# A minibinder at the edge of a chorismate-utilising enzyme domain

The starting design was an 81-residue minibinder that set a strand and a helix against its target, a chorismate-utilising enzyme C-terminal domain-containing protein from Actinomycetes. All structures and binding outcomes described here were computed, not measured.

Target: MPGAGTHEPPREPAGGPAAADRGGGWRLGPWRASWSPREHAAAVEAVRDAIGRGDVYQVNVVGHASAPYTGDPGPALLRVAGLPGARYGGVLAGDGWALATASPETLVEVRDGRVVTRPIKGTRPATEAGRRELLASAKERAEHVMIVDLERNDLSRLPGLGPVRVEELFAVRRWVDLWQAESVVSAPVTGRLDLADLLRAVCPGGSVTGAPKLAALNEIGHLEPVGRGVSMGAIGWVAADYIDLGLSIRTVAVDGSRVHAWAGGGITWDSDADAEVAEAAAKAAPIRAALAGDSGGGATA

Starting binder: MKNNAPPFSLKGSPSAFIFRRKAGDDDLDDLPAAIEVDDDLDEFFDLISKVLDEVLEEALEEADDDDDDDKVLVLLQFSFN

Co-folded model of the target and the binder:
């Protein structure tokens, strides 16, 4: 029996007000990051040091955070999957686990005789000023051109494809409360396209690893304190006549006791460590708000 | 069920999970085809291609006229950290 002086703490199960789901009694506790902002900034500087040595041109560094929960995660996961701009939004669940993705980014699509990739890089708040800053940024454009060139090269090596085209370069699109730049690279399928060769060419996604890819993966292994789990991989549909795989970014998973989330960014020589820490936090914030049920002000239905 | 852990892992092996739709239903099968390898990405992609070919062939043989019954959901996890 409980000792003297203790109380059953009031465990509120019910969700919050307006956007909160009444089912399941969802309650999300405080987030715990696997690294501090200072440790994140140190990882950014370690990547810049590696670039200065000539070991890599870019490395994506990713932080992990988790929060405890009680109750049914389903409604919260559906809020994540329904975030505006979540091209690959969805929930996948099994016995004792689930994940939700709000990913806006295509890893690879093969449909109607074309292979398409849609890399995203460069993020600003979804304000008029943020849009102007993104469009005006020579740094973000240069990084985008580099990523597009890497993807063109990867596709050009596949023998079943015709000439690679850049269909769109640096188009500004919205994801929740962020502007982000997207490019579109495609090639026609002109011969046999072997699935293993395609996956080998595009996986793991360059935008979530780095360049050269194997050297970037080595840096990631040394710098990141917690593995990426479901994040920064791929999720999507495959049929006999099409493939549509998104990057599993903006993606969360539950394991029965904790929600796990990841956020990060690609680091280049010109990256500023404090700015990168802030950008990763900005990418995580809409996900955390959706999980908590904080969908923009608390008005009730 | 012995497999209570999620299909994802915070530790490092490349893994793929391939989920079929349940017959006559929008839900996915509870037990995906699972692929895990020890650090060999070439083997990983070859196995994914082989298993997908087999699963898609079975799905086409079981599908009626509805094209949505012949697709599978794929989850790929990578880890080199």
């Amino acid at each position: 029996m409980p000792g003297a002086g203790t109380h059953e703490p009031p465990r509120e199960p019910a969700g919050g007000p307006a956007a909160a789901d009444r089912g399941g009694g969802w309650r999300l506790g405080p987030w715990r990051a696997s690294w501090s902002p200072r440790e994140h900034a140190a990882a950014v500087e370690a990547v810049r040091d590696a670039i200065g040595r000539g070991d890599v041109y870019q490395v994506n560094v990713v932080g992990h955070a988790s929060a405890p929960y009680t109750g049914d995660p389903g409604p919260a996961l559906l809020r994540v999957a329904g975030l505006p701009g979540a091209r690959y939004g969805g929930v996948l669940a099994g016995d004792g686990w689930a994940l939700a993705t709000a990913s806006p980014e295509t890893l690879v699509e093969v449909r109607d005789g074309r292979v398409v990739t849609r890399p995203i890089k460069g993020t600003r708040p979804a304000t008029e000023a943020g849009r102007r800053e993104l469009l005006a940024s020579a740094k973000e454009r240069a990084e985008h051109v580099m990523i597009v060139d890497l993807e063109r090269n990867d596709l050009s090596r596949l023998p079943g494809l015709g000439p690679v085209r850049v269909e769109e370069l640096f188009a500004v699109r919205r994801w929740v409360d962020l502007w982000q730049a997207e490019s579109v690279v495609s090639a026609p399928v002109t011969g046999r396209l072997d699935l293993a060769d395609l996956l080998r060419a595009v996986c793991p996604g360059g935008s979530v690893t780095g360049a050269p890819k194997l050297a970037a993966l080595n840096e990631i292994g040394h710098l990141e304190p917690v593995g990426r789990g479901v994040s920064m991989g791929a999720i999507g549909w495959v049929a006999a006549d099409y493939i549509d795989l998104g990057l599993s970014i903006r993606t969360v998973a539950v394991d029965g006791s904790r929600v796990h989330a990841w956020a990060g960014g690609g680091i280049t020589w010109d990256s500023d460590a404090d700015a990168e820490v802030a950008e990763a936090a900005a990418k995580a914030a809409p996900i955390r708000a959706a999980l908590a049920g904080d969908s923009g002000g608390g008005a009730t239905a | 069920m012995k497999n209570n852990a999620p299909p994802f892992s915070l530790k490092g092996s490349p893994s793929a999970f391939i989920f079929r739709r349940k017959a006559g239903d929008d839900d996915l099968d509870d037990l995906p085809a699972a692929i895990e390898v020890d650090d060999d990405l070439d083997e990983f992609f070859d196995l994914i291609s082989k298993v997908l070919d087999e699963v898609l062939e079975e799905a086409l043989e079981e599908a009626d006229d509805d094209d949505d019954d012949d697709k599978v959901l794929v989850l790929l996890q990578f880890s080199f950290n």

The binder's third strand paired with a target strand, V72, V74 and L76 forming backbone hydrogen bonds with target V238, G236 and A234. Its helix covered target L195, A196 and L199, while binder D42 and D46 formed salt bridges with target R200. An N-terminal loop lay across target W97 and V230.

## The paired strand and its flanks

The first mutant changed N to R at position 4, F to I at 19, F to G at 45 and K to W at 71. Prediction placed it far below the starting design, with no reliable pose. Binder F19 had touched target L92 and W97, and F45 had covered target A196, L199, R200 and C203. Glycine plausibly removed that cover and loosened the helix, though no change was tested alone.

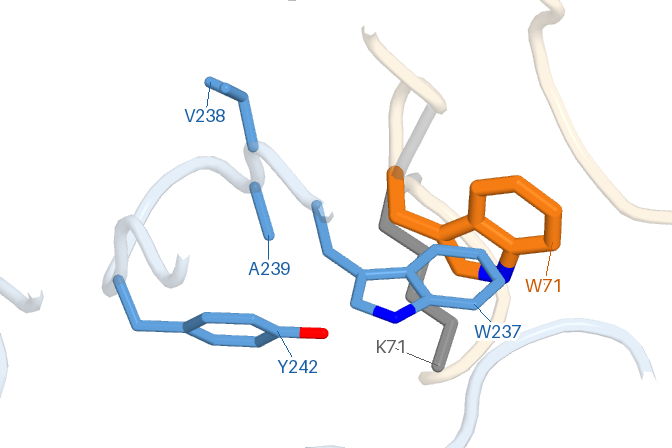
K to W at position 71 near target W237, A239 and Y242, with the old side chain gray, the new one orange and target residues blue. These views use one predicted model apiece and draw its polar contacts as dashes; the description keeps to bonds found in a majority of the models.

A binder with F to L at position 8, S to R at 49, L to K at 75 and L to G at 76 was a much weaker predicted hit than the starting design. It could not be placed with confidence. Binder S49 had faced target L195 and A196, and L75 target L99 and I235, so charges probably suited these nonpolar sites poorly. Glycine may also have destabilised the strand.

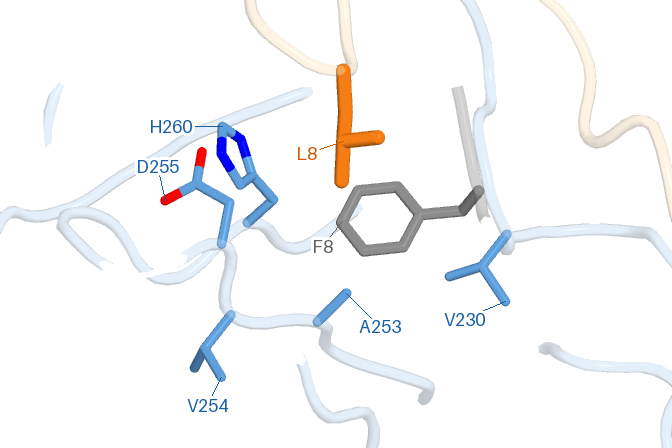
F to L at position 8, laid onto the earlier pose, near target V230, A253 and H260.

With P to F at position 14, D to Y at 70, K to R at 71 and Q to E at 77, predicted affinity was higher, and this mutant became the working design. R71 kept lysine's contacts with target W237 and A239 and added Y242, while binder F8 gained target G229, V254 and D255. E77 sat much as glutamine had, and neither F14 nor Y70 touched the target consistently.

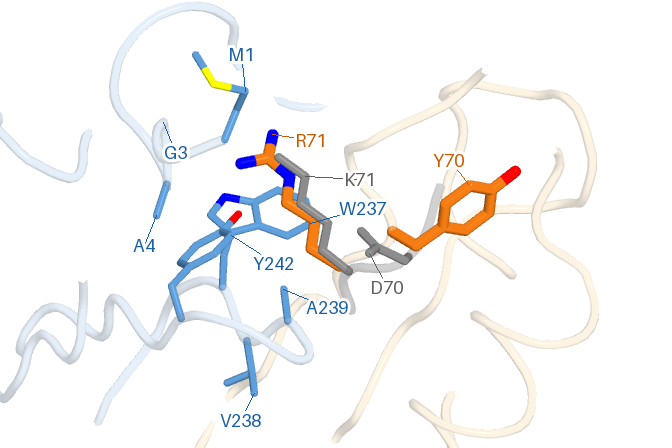
K to R at position 71 and D to Y at 70, with target W237, A239 and Y242.

## The helix and surrounding loops

After N to K at position 3 and L to I at 52, the modelled interaction was essentially undisturbed, and neither change was kept. I52 retained target L195 and also reached V238, suggesting that either aliphatic side chain fitted. K3 only grazed target D95.

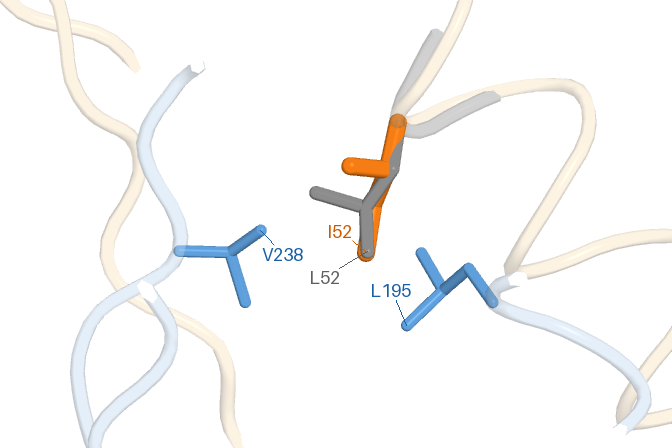
L to I at position 52 beside target L195 and V238.

Evaluation of P to L at position 6, P to K at 7, D to F at 30 and R to H at 71 put the mutant's predicted binding below the working design's. Both prolines had rested on target W97. Their replacements made no lasting contact, and binder F8 left target G229, V230 and A253. These losses apparently outweighed a hydrogen bond from H71 to target Y242.

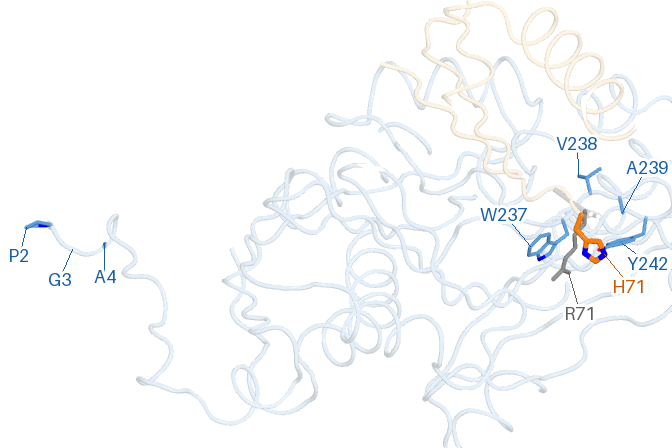
R to H at position 71 beside target W237 and Y242.

The binder with S to T at position 9, D to F at 42, R to L at 71 and F to Y at 80 was a far weaker predicted hit than the working design. T9 and Y80 kept their predecessors' contacts, whereas L71 lost target A239. F42 still touched target R200 but could not form a salt bridge, a likely part of the cost.

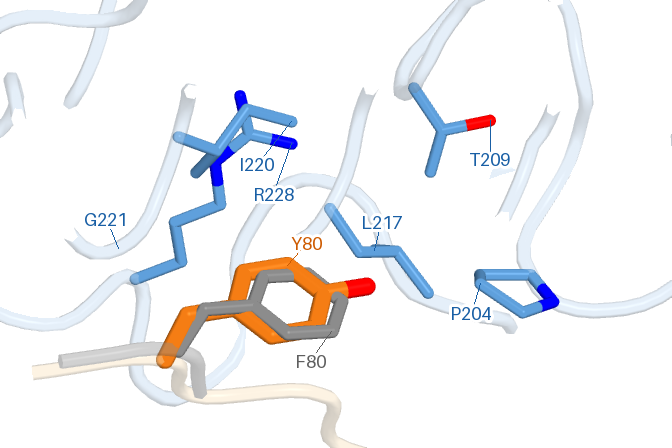
F to Y at position 80 among target L217, I220 and R228.

With S to A at position 49 and R to K at 71, computed affinity seemed about the same, so the working design stood. A49 met target L195 and A196 as serine had, and K71 gave up target Y242 without evident penalty.

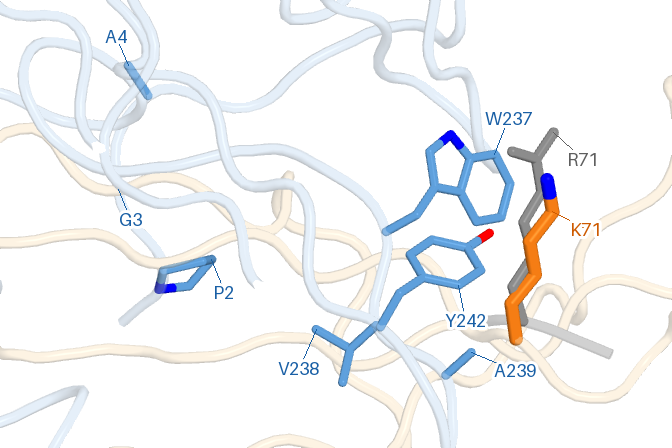
R to K at position 71 near target W237, A239 and Y242.

## The N-terminal loop and the neighbouring strand

Owing to the combination of P to L at position 7, D to M at 68, L to I at 75 and F to W at 78, the modelled interaction was weaker than the working design's. L7 reached more of the target, and W78 added a hydrogen bond to the backbone of target M232. However, I75 lost target L99, and binder P6, F8 and L10 each lost a contact, so the gains may have disturbed existing packing.

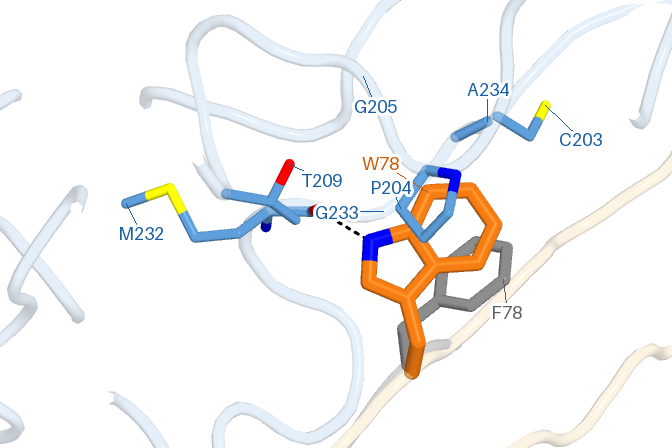
F to W at position 78 near target C203, P204, M232 and G233.

For R to K at position 71 with E to Q at 77, prediction placed the mutant level with the working design, which was retained. K71 lost target Y242, while Q77 hydrogen-bonded to the backbone of target V230. Because both changes restored starting residues, the earlier gain may have come from F14 or Y70, although contacts did not explain how.

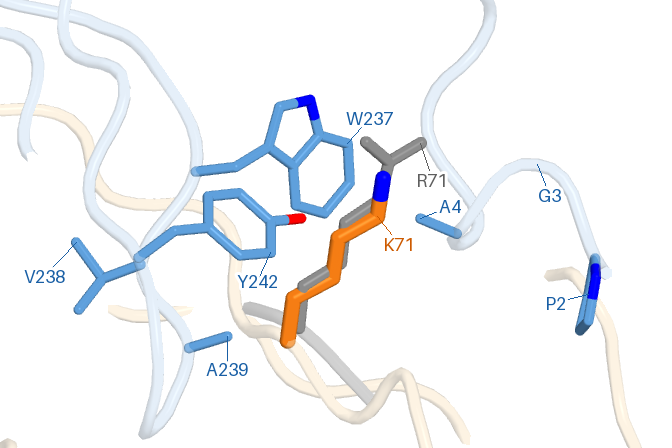
R to K at position 71, with target W237, V238, A239 and Y242.

A binder with F to L at position 8 and S to A at 49 was a stronger predicted hit and became the working design. L8 left the patch around target V230 and A253 for target L214, while binder L10 gained target L217 and N81 gained target G221. The loop gave up target W97 and a backbone hydrogen bond to target G229. A49 kept serine's contacts and had appeared in a neutral mutant, so the loop's new seat was the likelier cause.

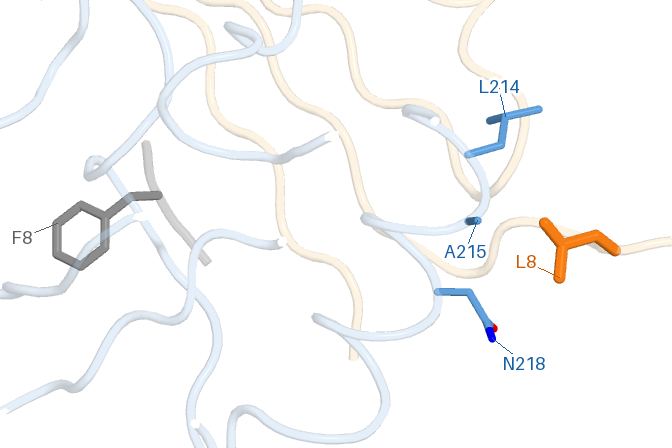
F to L at position 8, with the old binder laid onto the new pose, near target L214, A215 and N218.

With L to F at position 8 and V to I at 72, expected affinity was lower than the working design's. The pose shifted: F8 returned to target V230, and binder L10 lost target L217. I72 kept its backbone bond to target V238 but lost the packing there. This supported leucine at position 8, though I72 could have shared the blame.

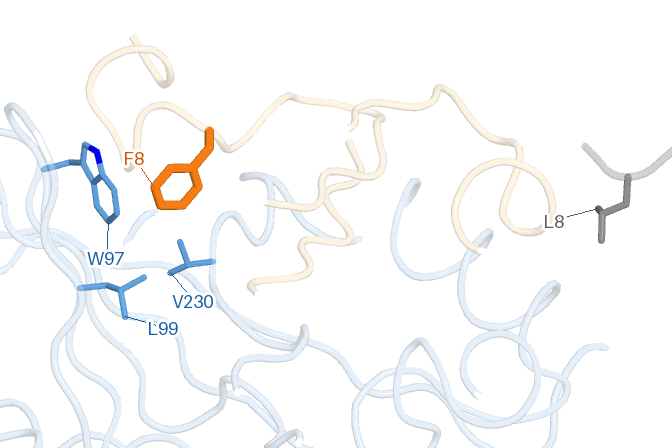
L to F at position 8, with the old binder laid onto the new pose, near target W97, L99 and V230.

## The strand's centre and C-terminal end

With F to N at position 19, L to P at 75, L to Y at 76 and N to A at 81, the predicted interaction was severely undermined relative to the working design. No dependable pose emerged. Proline fits strands poorly and may have disrupted the neighbouring backbone bond from position 76 to target A234. Tyrosine may have crowded that site, and asparagine was an unlikely substitute for F19 against target L92 and W97.

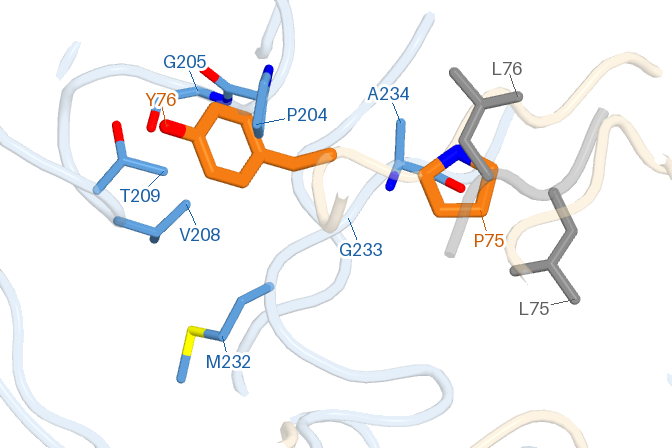
L to Y at position 76 and L to P at 75, laid onto the earlier pose, near target P204, G233 and A234.

Computed ranking of D to E at position 27 with S to N at 79 left the mutant level with the working design, and it was not adopted. E27 made no stable contact. N79 hydrogen-bonded to the backbone of target R228 and G229, which serine had only brushed, perhaps merely replacing bonds to water.

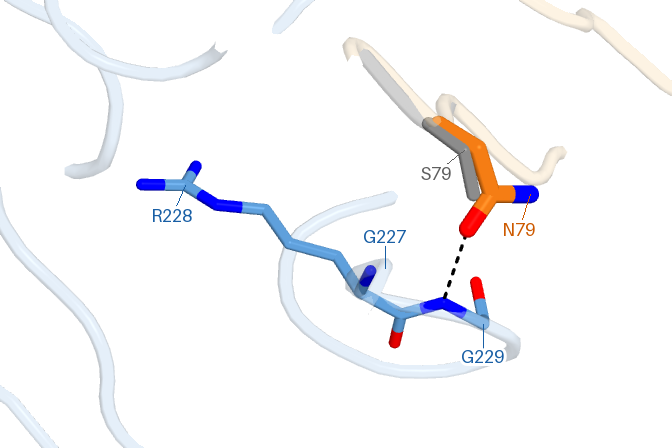
S to N at position 79 beside target G227, R228 and G229.

The binder with L to M at position 41, D to E at 42, V to A at 72 and L to F at 76 was a far weaker predicted hit than the working design. E42 lost the salt bridge to target R200 despite keeping its charge, and A72 lost packing against target V238. M41 and F76 made additional contacts, but the pose moved, separating binder L10 from target L217 and N81 from target G221 and E224.

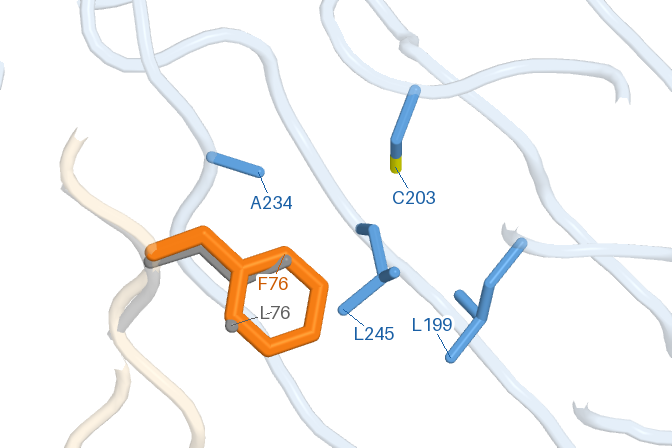
L to F at position 76 among target L199, C203, A234 and L245.

## The interface as a whole

The best design was predicted to bind better than the start, with a confidently modelled interface. It carried forward L8, F14, A49, Y70, R71 and E77.

Final binder: MKNNAPPLSLKGSFSAFIFRRKAGDDDLDDLPAAIEVDDDLDEFFDLIAKVLDEVLEEALEEADDDDDDYRVLVLLEFSFN

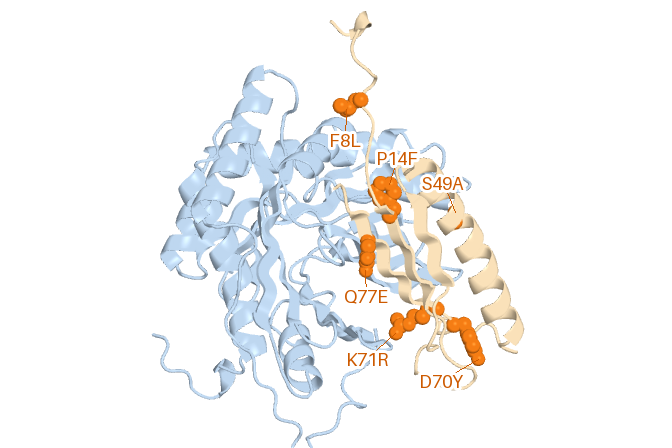
The final complex, with the target pale blue, the binder pale orange and side chains that differ from the start as orange spheres.

The predictions favored a binder strand paired with target A234 to V238, carrying valine at 72 and leucines at 75 and 76. Around it, they favored aromatic F19 and F45 on nonpolar patches, a small residue at 49, an aliphatic one at 52, and aspartate at 42 joining D46 at target R200. The loop fared best with L8 and L10 against target L214 and L217, while position 71 accepted arginine or lysine and position 77 glutamate or glutamine.

Because changes came in groups, individual liabilities remained inferences. The predictions argued against glycine or proline in the contacting strand, glycine at 45, charges facing nonpolar patches, aromatic bulk at 76 and loss of the salt bridge from 42. Extra contacts alone did not ensure better predicted binding.